# Mutations in an antibody Fv modelled against 7,8-dihydroneopterin aldolase

A helical tyrosine, met by a cluster of tyrosines from the starting antibody, marked the binding site on 7,8-dihydroneopterin aldolase from Bacteroidota. All structures and effects on binding described here were computed estimates, and none was measured.

Target sequence (possibly one domain of the protein): MENRITINDIRSYAFHGCMAEEEKTGAFFRTDVEMETDFRQAAENDDISGTVNYAAVYGIVQAEMKIRSRLIENVAYRIFVSIKKTFPQIKHLRIRVAKLNPPMDGNVGSAAVEIND

Starting Fv: VH: QVQLQQPGAELVQPGTSVRLSCKASGYTITEYEMHWVKQRPGQGLEWIGEIYEEYDYTNYNEKFKTKATLTVDKSSSTAYMQLSSLTSEDSAVYYCTRFLFEQLSFDYWGQGTLVTVSA VL: DIQMTQSPASLSASVGETVTITCRASGNRRNYVAWYQQKQGKSPQLLVYNTNNLADGVPSRFSGSESGTQYSLKINSLQPEDFGSYYCQHFSGDSLTFGSGTKLELK

Modelled complex:
């Protein structure tokens, strides 16, 4: 049985990017987290200690988003590592970090990176 | 027609706790962060903390981490702030307010609850 | 960890005058700033969000602007209902900081 927990549409205002203006002018970001873990006993017994704490994951994402990176790949990687370290019971972790309305030529709604294991 | 309804006043004794309520109507309370703000008589606004019930997330100003506890009762659409170990320094008006993330600002405010801590 | 230095602390002005209130953020980042009006005995009300956008129902005599780390609220042609206190606010991710406030009084 595949057991997944998802936390979608985590919104942040942050200063990630290589361009000089990106150091000074923030942008809106969206982070989505998907975790595969066995939470069967927690679900059966209503026991938070047997599953992944949503508030802790949300807090990790927001804490890492506060630390500026030149590459959104770097912030996505830091989030990935921190969640895996905090919740070693996670079998598979997918992190998607999207920068909304990035400063690029053309009409681009978002630019995103995704990290899977 | 968004409204945040707060009781007008609370008179409390030092050393006790009080729980302040903020009833939300005209929107779904779990879809927005609720924030709390303190204002002592004749003084400015001081941010206490926030709660985002959808993710069971709270975040506090360091000054208030041991003073305030934020909760939301989804079924009654009511946010609460408990203030513990009350002293005269806690006498103030306390506002609940809704955060609109796209604007990084507070678009609706409760009318405030005046807490008076009297010996 | 942004501090907002708001000035002046108080200001006396007559109806019809133009006044400017400023906030300076610590550091060198340009961030979104909001402005609130608080009339005596009432809750704060949003005037300006994202530095220079007027909230719904706010008269056009109010305007917000920025220059570097300095943010300004300008009130053209003061009306009797404009007297009260004004606060700036900065959002730094997970926390918020209000300026110390400016009391605008009728001269």
């Amino acid at each position: 049985m595949e057991n997944r927990i998802t936390i979608n549409d985590i919104r942040s205002y942050a200063f990630h990017g290589c361009m000089a203006e990106e150091e000074k002018t923030g942008a809106f970001f969206r982070t989505d987290v998907e975790m595969e873990t066995d939470f069967r006993q927690a679900a059966e017994n209503d026991d938070i200690s047997g599953t992944v704490n949503y508030a802790a994951v949300y807090g990790i994402v927001q804490a890492e988003m506060k630390i500026r990176s030149r590459l959104i790949e770097n912030v996505a990687y830091r989030i990935f590592v921190s969640i895996k370290k905090t919740f070693p019971q996670i079998k598979h972790l997918r992190i998607r970090v999207a920068k909304l309305n990035p400063p690029m030529d053309g009409n681009v709604g978002s630019a995103a990176v995704e990290i899977n294991d | 027609q968004v409204q945040l309804q707060q009781p007008g006043a609370e008179l409390v004794q030092p050393g006790t706790s009080v729980r302040l309520s903020c009833k939300a109507s005209g929107y779904t309370i779990t879809e927005y962060e609720m924030h709390w703000v303190k204002q002592r008589p004749g003084q400015g606004l001081e941010w206490i903390g926030e709660i985002y019930e959808e993710y069971d997330y709270t975040n506090y100003n360091e000054k208030f981490k041991t003073k305030a506890t934020l909760t939301v009762d989804k079924s009654s659409s009511t946010a609460y702030m408990q203030l513990s170990s009350l002293t005269s320094e806690d006498s103030a008006v306390y506002y609940c307010t809704r955060f609109l993330f796209e604007q990084l600002s507070f678009d609706y405010w409760g009318q405030g609850t005046l807490v008076t801590v009297s010996a | 960890d942004i501090q907002m230095t708001q000035s002046p602390a108080s200001l006396s002005a007559s109806v019809g005058e133009t006044v400017t209130i400023t906030c300076r953020a610590s550091g060198n980042r340009r961030n979104y700033v909001a402005w609130y009006q608080q009339k005596q005995g009432k809750s704060p009300q949003l005037l300006v969000y994202n530095t220079n956008n007027l909230a719904d129902g706010v008269p056009s005599r109010f305007s917000g602007s920025e220059s570097g780390t300095q943010y300004s609220l300008k009130i053209n042609s003061l009306q009797p209902e404009d007297f009260g206190s004004y606060y700036c606010q900065h959002f730094s991710g997970d926390s918020l900081t209000f300026g110390s406030g400016t009391k605008l009084e009728l001269k």

Numbering is sequential along each chain, and antibody residues are labelled VH or VL. In the starting model, CDR-H2 lay against target Tyr58, CDR-H3 covered target Arg11, Tyr13 and Phe28 on the strands, and CDR-L1 reached target Phe15 and Lys24. Each variant was built from the best design so far and compared with it.

## Proline in place of VH Glu102

With proline in place of VH Glu102, in CDR-H3, predicted binding was reduced, and the mutation was dropped. The glutamate had formed a salt bridge with target Arg11, whereas the variant could not be placed reliably on the target. Proline removes the charge and restricts the backbone, and either effect may have mattered.

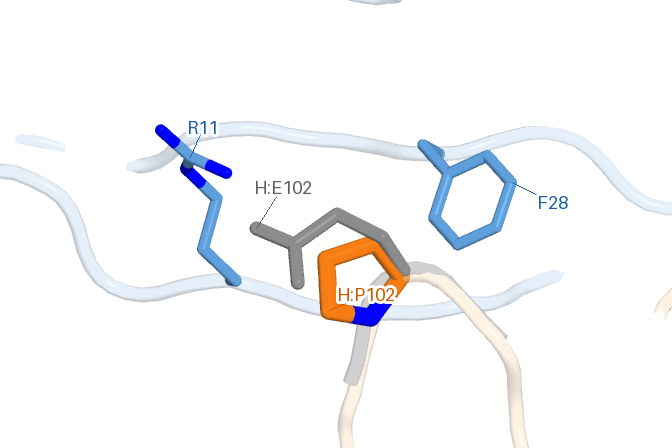
Proline (orange) in place of VH Glu102 (gray), with target Arg11 and Phe28 (blue). Dashes in these pictures mark polar contacts in a single prediction; the discussion ignores those that don't recur across predictions.

## Tryptophan in place of VH Leu104

Tryptophan in place of VH Leu104, also in CDR-H3, came out behind in the prediction and was not kept. Leucine had rested against target Tyr13 and Phe28, but the variant had no dependable binding orientation. The rigid indole may have been too large for the space beside these rings.

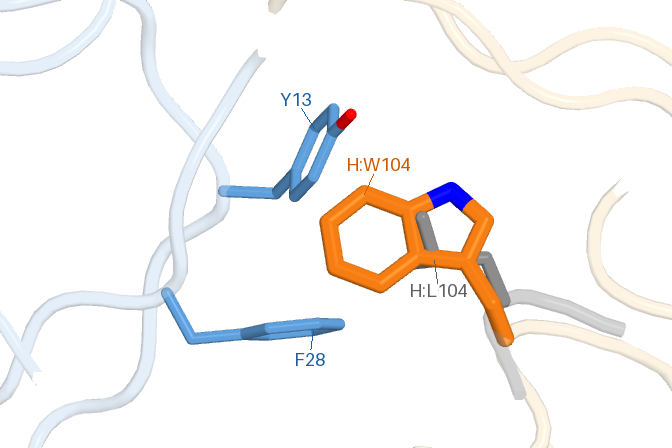
Tryptophan in place of VH Leu104, overlaid on the earlier pose, with target Tyr13 and Phe28.

## Glutamate in place of VH Tyr52 and aspartate in place of VL Ser92

Glutamate in place of VH Tyr52 (CDR-H2), together with aspartate in place of VL Ser92 (CDR-L3), greatly improved predicted binding. This variant became the best design so far.

The tyrosine had packed against target Tyr58; the glutamate hydrogen-bonded to it instead, a pairing that suits a carboxylate and a phenolic hydroxyl. The aspartate grazed target Phe15, where serine had made no lasting contact. VH Tyr57 also gained packing with target Gln62 and a hydrogen bond to target Lys66, and VL Asn31 gained a hydrogen bond to target Tyr13. Both chains appeared better seated, although neither mutation could be credited alone.

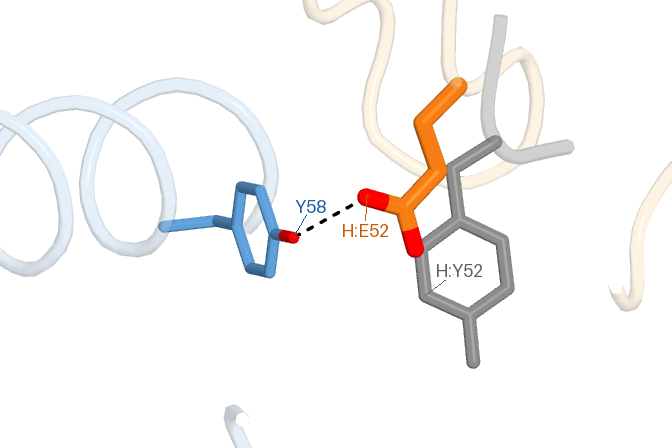
Glutamate in place of VH Tyr52, with target Tyr58.

## Methionine in place of VL Tyr32

Predicted binding was essentially unchanged by methionine in place of VL Tyr32, in CDR-L1, so tyrosine stayed. Methionine kept the packing on target Tyr13 but not on Phe28. VL Asn31 lost its hydrogen bond to target Tyr13, while VL Arg29 gained contact with target Lys24. An aromatic ring seemed unnecessary here.

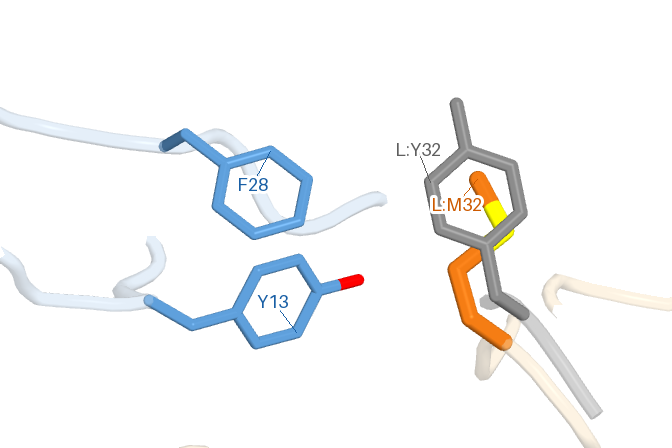
Methionine in place of VL Tyr32, with target Tyr13 and Phe28.

## Glycine in place of VH Glu102, tyrosine in place of VH Leu104 and serine in place of VL Asn28

This variant carried glycine in place of VH Glu102, tyrosine in place of VH Leu104 and serine in place of VL Asn28. It came out far behind in the prediction and was discarded. No reliable complex was obtained. Glycine removed the partner of target Arg11, and tyrosine added bulk beside target Tyr13 and Phe28. These were likelier causes than the loss of the CDR-L1 asparagine, which had only brushed target Lys24, but the effects were not separated.

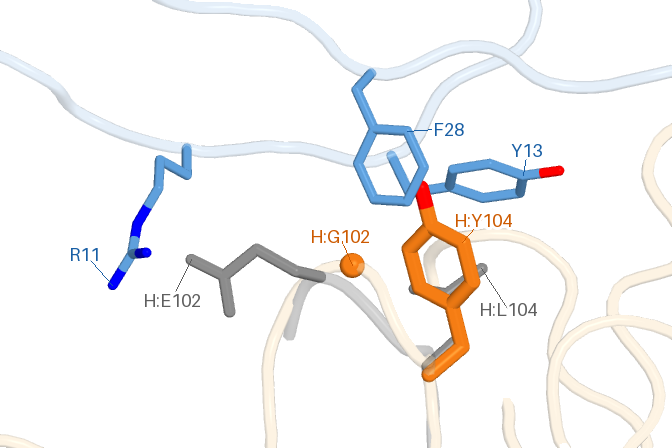
Tyrosine in place of VH Leu104 and glycine in place of VH Glu102, overlaid on the earlier pose, with target Arg11, Tyr13 and Phe28.

## Lysine in place of VL Arg30

Lysine in place of VL Arg30, in CDR-L1, came out level in the prediction and was not adopted. Both residues hydrogen-bonded to target Lys24 from backbone to backbone, which needs no particular side chain. The hydrogen bond from VL Asn31 to target Tyr13 disappeared without evident cost.

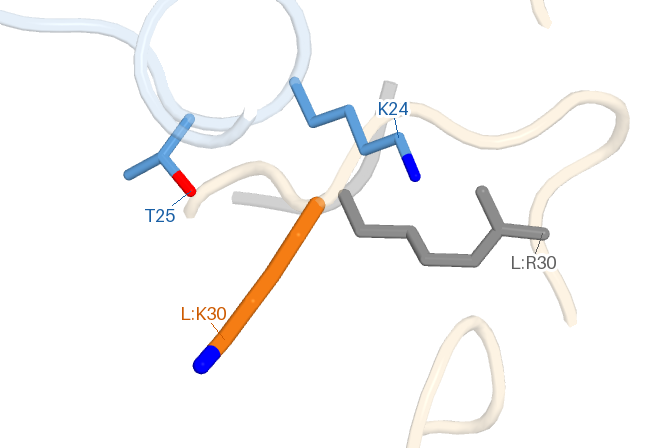
Lysine in place of VL Arg30, with target Lys24 and Thr25.

## Glutamate in place of VH Leu104 and phenylalanine in place of VL Arg29

Combining glutamate in place of VH Leu104 with phenylalanine in place of VL Arg29 sharply reduced predicted binding, and neither was kept. Leucine had contacted target Tyr13 and Phe28, and the CDR-L1 arginine had lain against target Phe15; the variant's placement was uncertain. Burying a carboxylate against aromatic rings is costly and could explain the result, although the phenylalanine may have contributed.

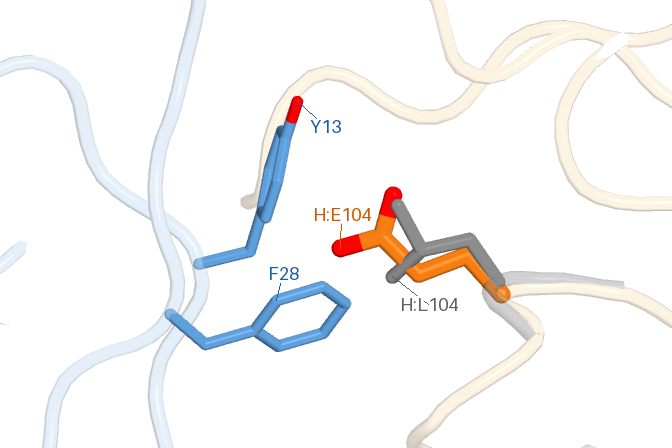
Glutamate in place of VH Leu104, overlaid on the earlier pose, with target Tyr13 and Phe28.

## Proline in place of VL Tyr32

Proline in place of VL Tyr32 improved predicted binding and was carried into the best design so far. The tyrosine's packing on target Tyr13 and Phe28 shrank to a glancing contact with Tyr13. However, VL Arg29 gained packing on target Lys24 and a hydrogen bond to the backbone of target Glu23, and VH Glu52 now packed against target Tyr58. As methionine had brought no benefit, proline may have acted by shaping CDR-L1.

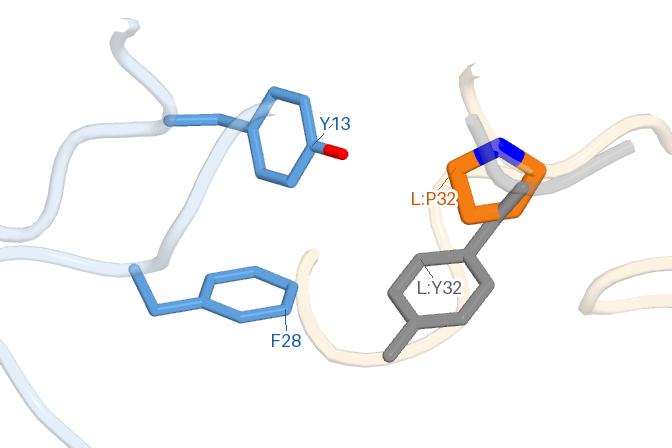
Proline in place of VL Tyr32, with target Tyr13 and Phe28.

## Phenylalanine in place of VH Tyr55, lysine in place of VH Phe101 and glycine in place of VL Arg29

A variant with phenylalanine in place of VH Tyr55, lysine in place of VH Phe101 and glycine in place of VL Arg29 fell far behind in the prediction and was rejected. It adopted no convincing pose. The CDR-H2 tyrosine had contacted target Tyr54 and Tyr58, and the arginine target Phe15, Glu23 and Lys24. VH Phe101, in CDR-H3, had spanned target Arg11, Ser12, Tyr13 and Phe28. Exchanging that ring for a positive charge near an arginine was a plausible cause, though it was not tested alone.

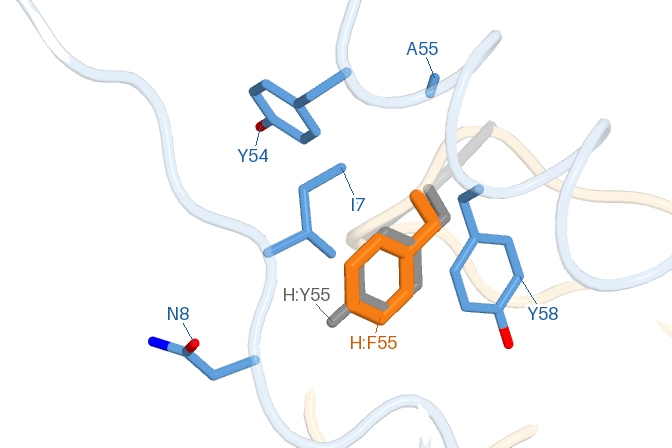
Phenylalanine in place of VH Tyr55, with target Ile7, Asn8, Tyr54, Ala55 and Tyr58.

## Threonine in place of VH Asp56, lysine in place of VL Arg29 and alanine in place of VL Pro32

With threonine in place of VH Asp56, lysine in place of VL Arg29 and alanine in place of VL Pro32, predicted binding was reduced, and the set was dropped. The threonine, in CDR-H2, skimmed target Ala55 and the alanine skimmed target Tyr13, as their predecessors had. Lysine retained contact with target Phe15 but not Glu23 or Lys24. VH Glu52 lost its hold on target Tyr58, and VL Asn31 lost a hydrogen bond to the backbone of target Gly26. Removal of the proline may have loosened the fit, but the cause was not isolated.

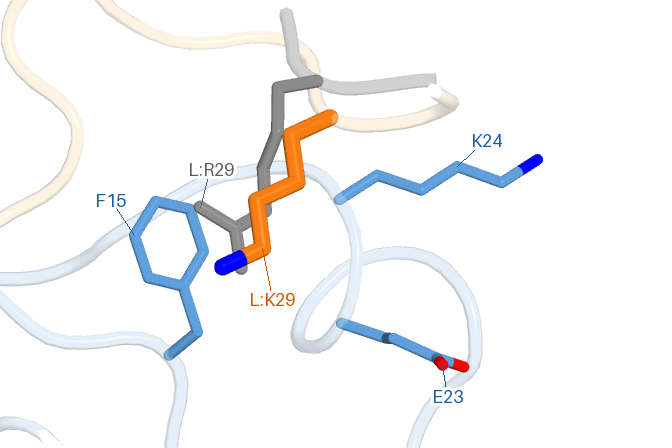
Lysine in place of VL Arg29, with target Phe15, Glu23 and Lys24.

## Isoleucine in place of VH Leu100

Isoleucine in place of VH Leu100, in CDR-H3, left predicted binding about the same and was not adopted here. Neither of these similar side chains made sustained contact with the target.

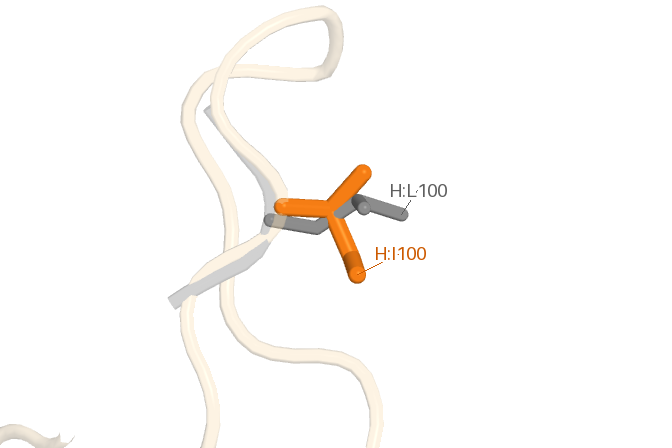
Isoleucine in place of VH Leu100, with no target residue near enough to be drawn.

## Serine in place of VL Arg29

With serine in place of VL Arg29, predicted binding was largely unchanged, and arginine was retained. Serine gave up the contacts with target Phe15 and Glu23 and only grazed Lys24. A close approach between the positive charges of VL Arg30 and target Lys24 also vanished, perhaps offsetting those losses. Loss of the arginine alone therefore seemed unlikely to explain the earlier setbacks involving this position.

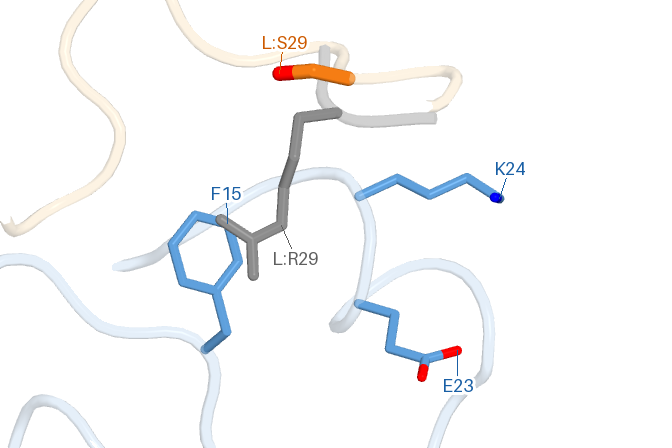
Serine in place of VL Arg29, with target Phe15, Glu23 and Lys24.

## Alanine in place of VH Leu104

Alanine in place of VH Leu104 reduced predicted binding and was discarded. The methyl group made no steady contact where leucine had met target Tyr13 and Phe28, and VH Tyr57 lost its contacts with target Gly59, Gln62 and Lys66. New interactions of VL Arg30 with target Thr25 and VL Pro32 with target Tyr13 apparently did not compensate. Together with the tryptophan result, this suggested a need for a medium-sized hydrophobic residue.

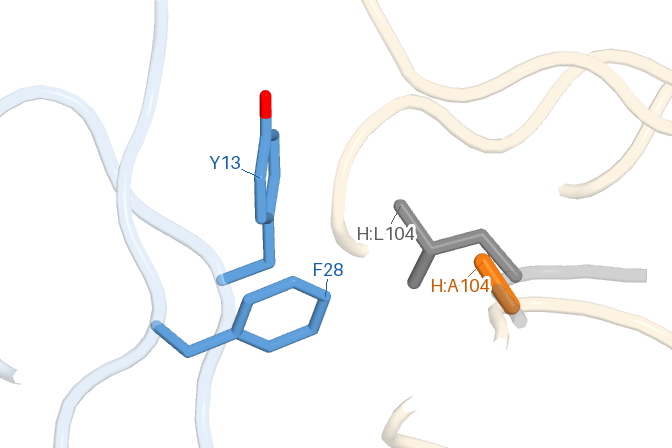
Alanine in place of VH Leu104, with target Tyr13 and Phe28.

## Threonine in place of VL Asn28 and histidines in place of VL Arg30 and Phe91

Threonine in place of VL Asn28, with histidines in place of VL Arg30 and Phe91, came out behind in the prediction, and none was kept. Threonine touched target Lys24 more lightly than asparagine had. VL His30 kept the backbone hydrogen bond and packed on target Lys24, but lacked the arginine's salt bridge with target Glu21. VL His91, in CDR-L3, weakened the packing on target Tyr13. VH Glu52 no longer packed on target Tyr58, and VL Arg29 lost its bond to target Glu23. Several small losses may have added up.

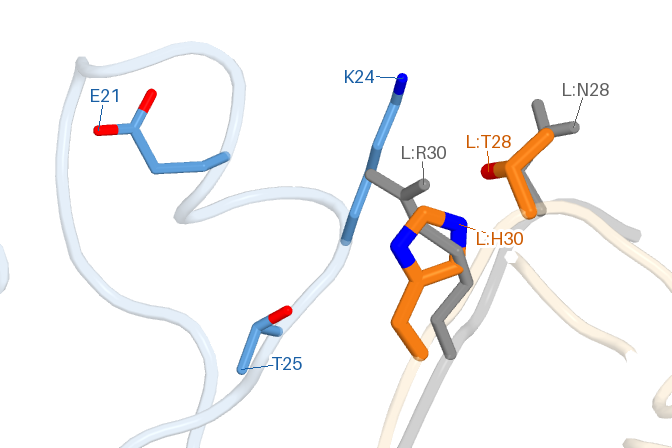
Histidine in place of VL Arg30 and threonine in place of VL Asn28, with target Glu21, Lys24 and Thr25.

## Proline in place of VH Glu53, isoleucine in place of VH Leu100 and lysine in place of VL Asn53

With proline in place of VH Glu53 (CDR-H2), isoleucine in place of VH Leu100 and lysine in place of VL Asn53 (CDR-L2), the variant came out ahead in the prediction. It became the best design so far.

None of these positions steadily contacted the target before or after. VH Tyr55 gained packing on target Ile7 and Ala55, and the VL Arg30 backbone gained a hydrogen bond to target Thr25. Meanwhile, VH Glu52 lost its hydrogen bond to target Tyr58, and VL Phe91 its packing on target Tyr13. Isoleucine alone had been neutral, and proline may have repositioned CDR-H2, but the contacts did not establish the cause.

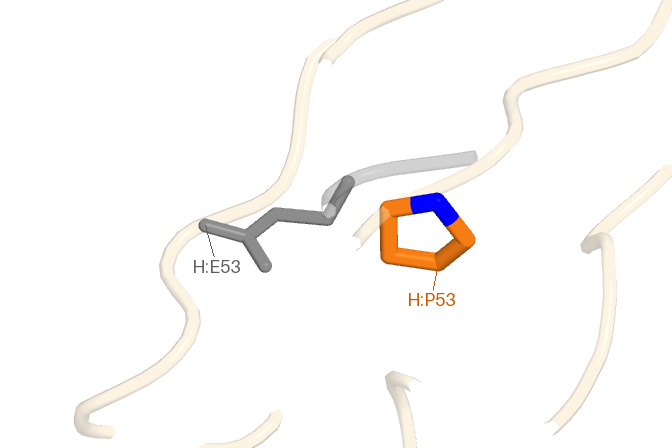
Proline in place of VH Glu53, with no target residue near enough to be drawn.

## Tryptophan in place of VL Gly93

Predicted binding was greatly reduced by tryptophan in place of VL Gly93, in CDR-L3, and glycine was retained. Glycine had lightly touched target Tyr13 and Lys66. Tryptophan packed against Lys66, but VH Tyr57 lost its hydrogen bond to that lysine, and VH Tyr55 left target Tyr54 and Ala55. VL Arg30 gained a salt bridge with target Glu21, and VL Pro32 and Phe91 gained packing on target Tyr13. The bulky ring may have tilted the antibody, trading helix contacts for less useful ones.

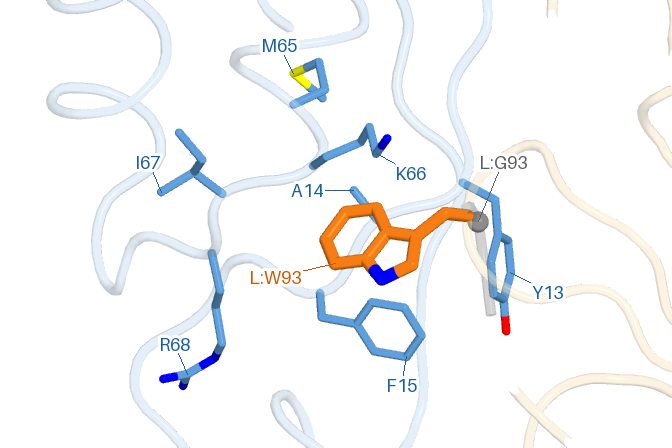
Tryptophan in place of VL Gly93, with target Tyr13, Ala14, Phe15, Met65, Lys66, Ile67 and Arg68.

## Glutamate in place of VH Tyr55

Glutamate in place of VH Tyr55 came out behind in the prediction and was not kept. It still reached target Ile7 and Tyr58, but not Tyr54 or Ala55. VL Arg29, Arg30 and Asn31 also lost contacts with target Lys24, Thr25 and Gly26, respectively. A broad ring seemed to suit this largely nonpolar surface better than a carboxylate.

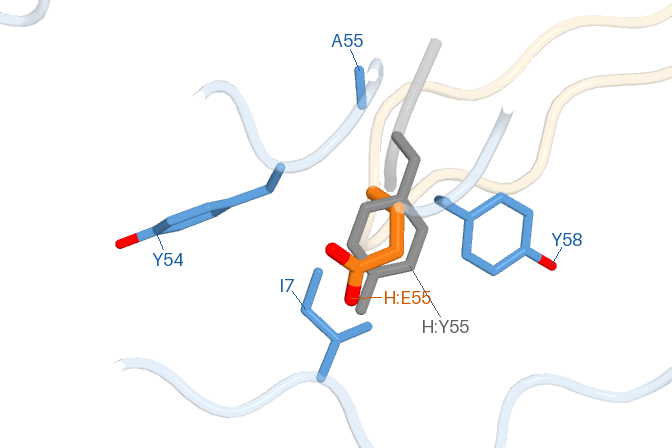
Glutamate in place of VH Tyr55, with target Ile7, Tyr54, Ala55 and Tyr58.

## The resulting design and the preferences of the target

The best design overall carried VH Glu52, Pro53 and Ile100 and VL Pro32, Lys53 and Asp92. It came out far ahead of the starting Fv in the prediction, and its interface was modelled with confidence.

Final Fv: VH: QVQLQQPGAELVQPGTSVRLSCKASGYTITEYEMHWVKQRPGQGLEWIGEIEPEYDYTNYNEKFKTKATLTVDKSSSTAYMQLSSLTSEDSAVYYCTRFIFEQLSFDYWGQGTLVTVSA VL: DIQMTQSPASLSASVGETVTITCRASGNRRNPVAWYQQKQGKSPQLLVYNTNKLADGVPSRFSGSESGTQYSLKINSLQPEDFGSYYCQHFDGDSLTFGSGTKLELK

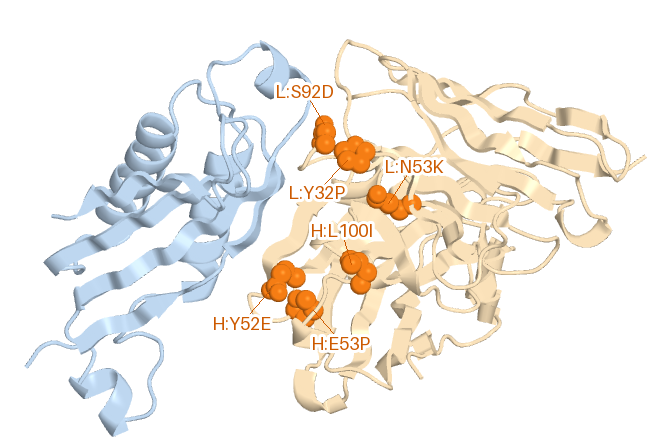
The final complex, with the target in pale blue, the Fv in pale orange and side chains that differ from the start as orange spheres.

On the target strands, the predictions favored a medium-sized hydrophobic residue, VH Leu104, against Tyr13 and Phe28, and an acidic one, VH Glu102, opposite Arg11. The ring of VH Phe101 covered the same patch, although it was never changed alone. Along the target helix, they favored an aromatic residue at VH 55, with VH Tyr57 and Glu52 also meeting target Tyr58. Target Lys66 received a hydrogen bond from VH Tyr57 and a salt bridge from VL Asp94, neither of which was mutated.

CDR-L1 bound around target Lys24 partly through backbone hydrogen bonds and tolerated serine at VL 29 or lysine at VL 30, while proline was favored at VL 32. VH Glu52 with VL Asp92 was supported only as a pair, and VH Pro53, VH Ile100 and VL Lys53 only as a group. The predictions argued against bulk at VL 93, a much larger or smaller residue at VH 104, proline at VH 102, and charge at VH 55 or, less certainly, at VH 101 and 104.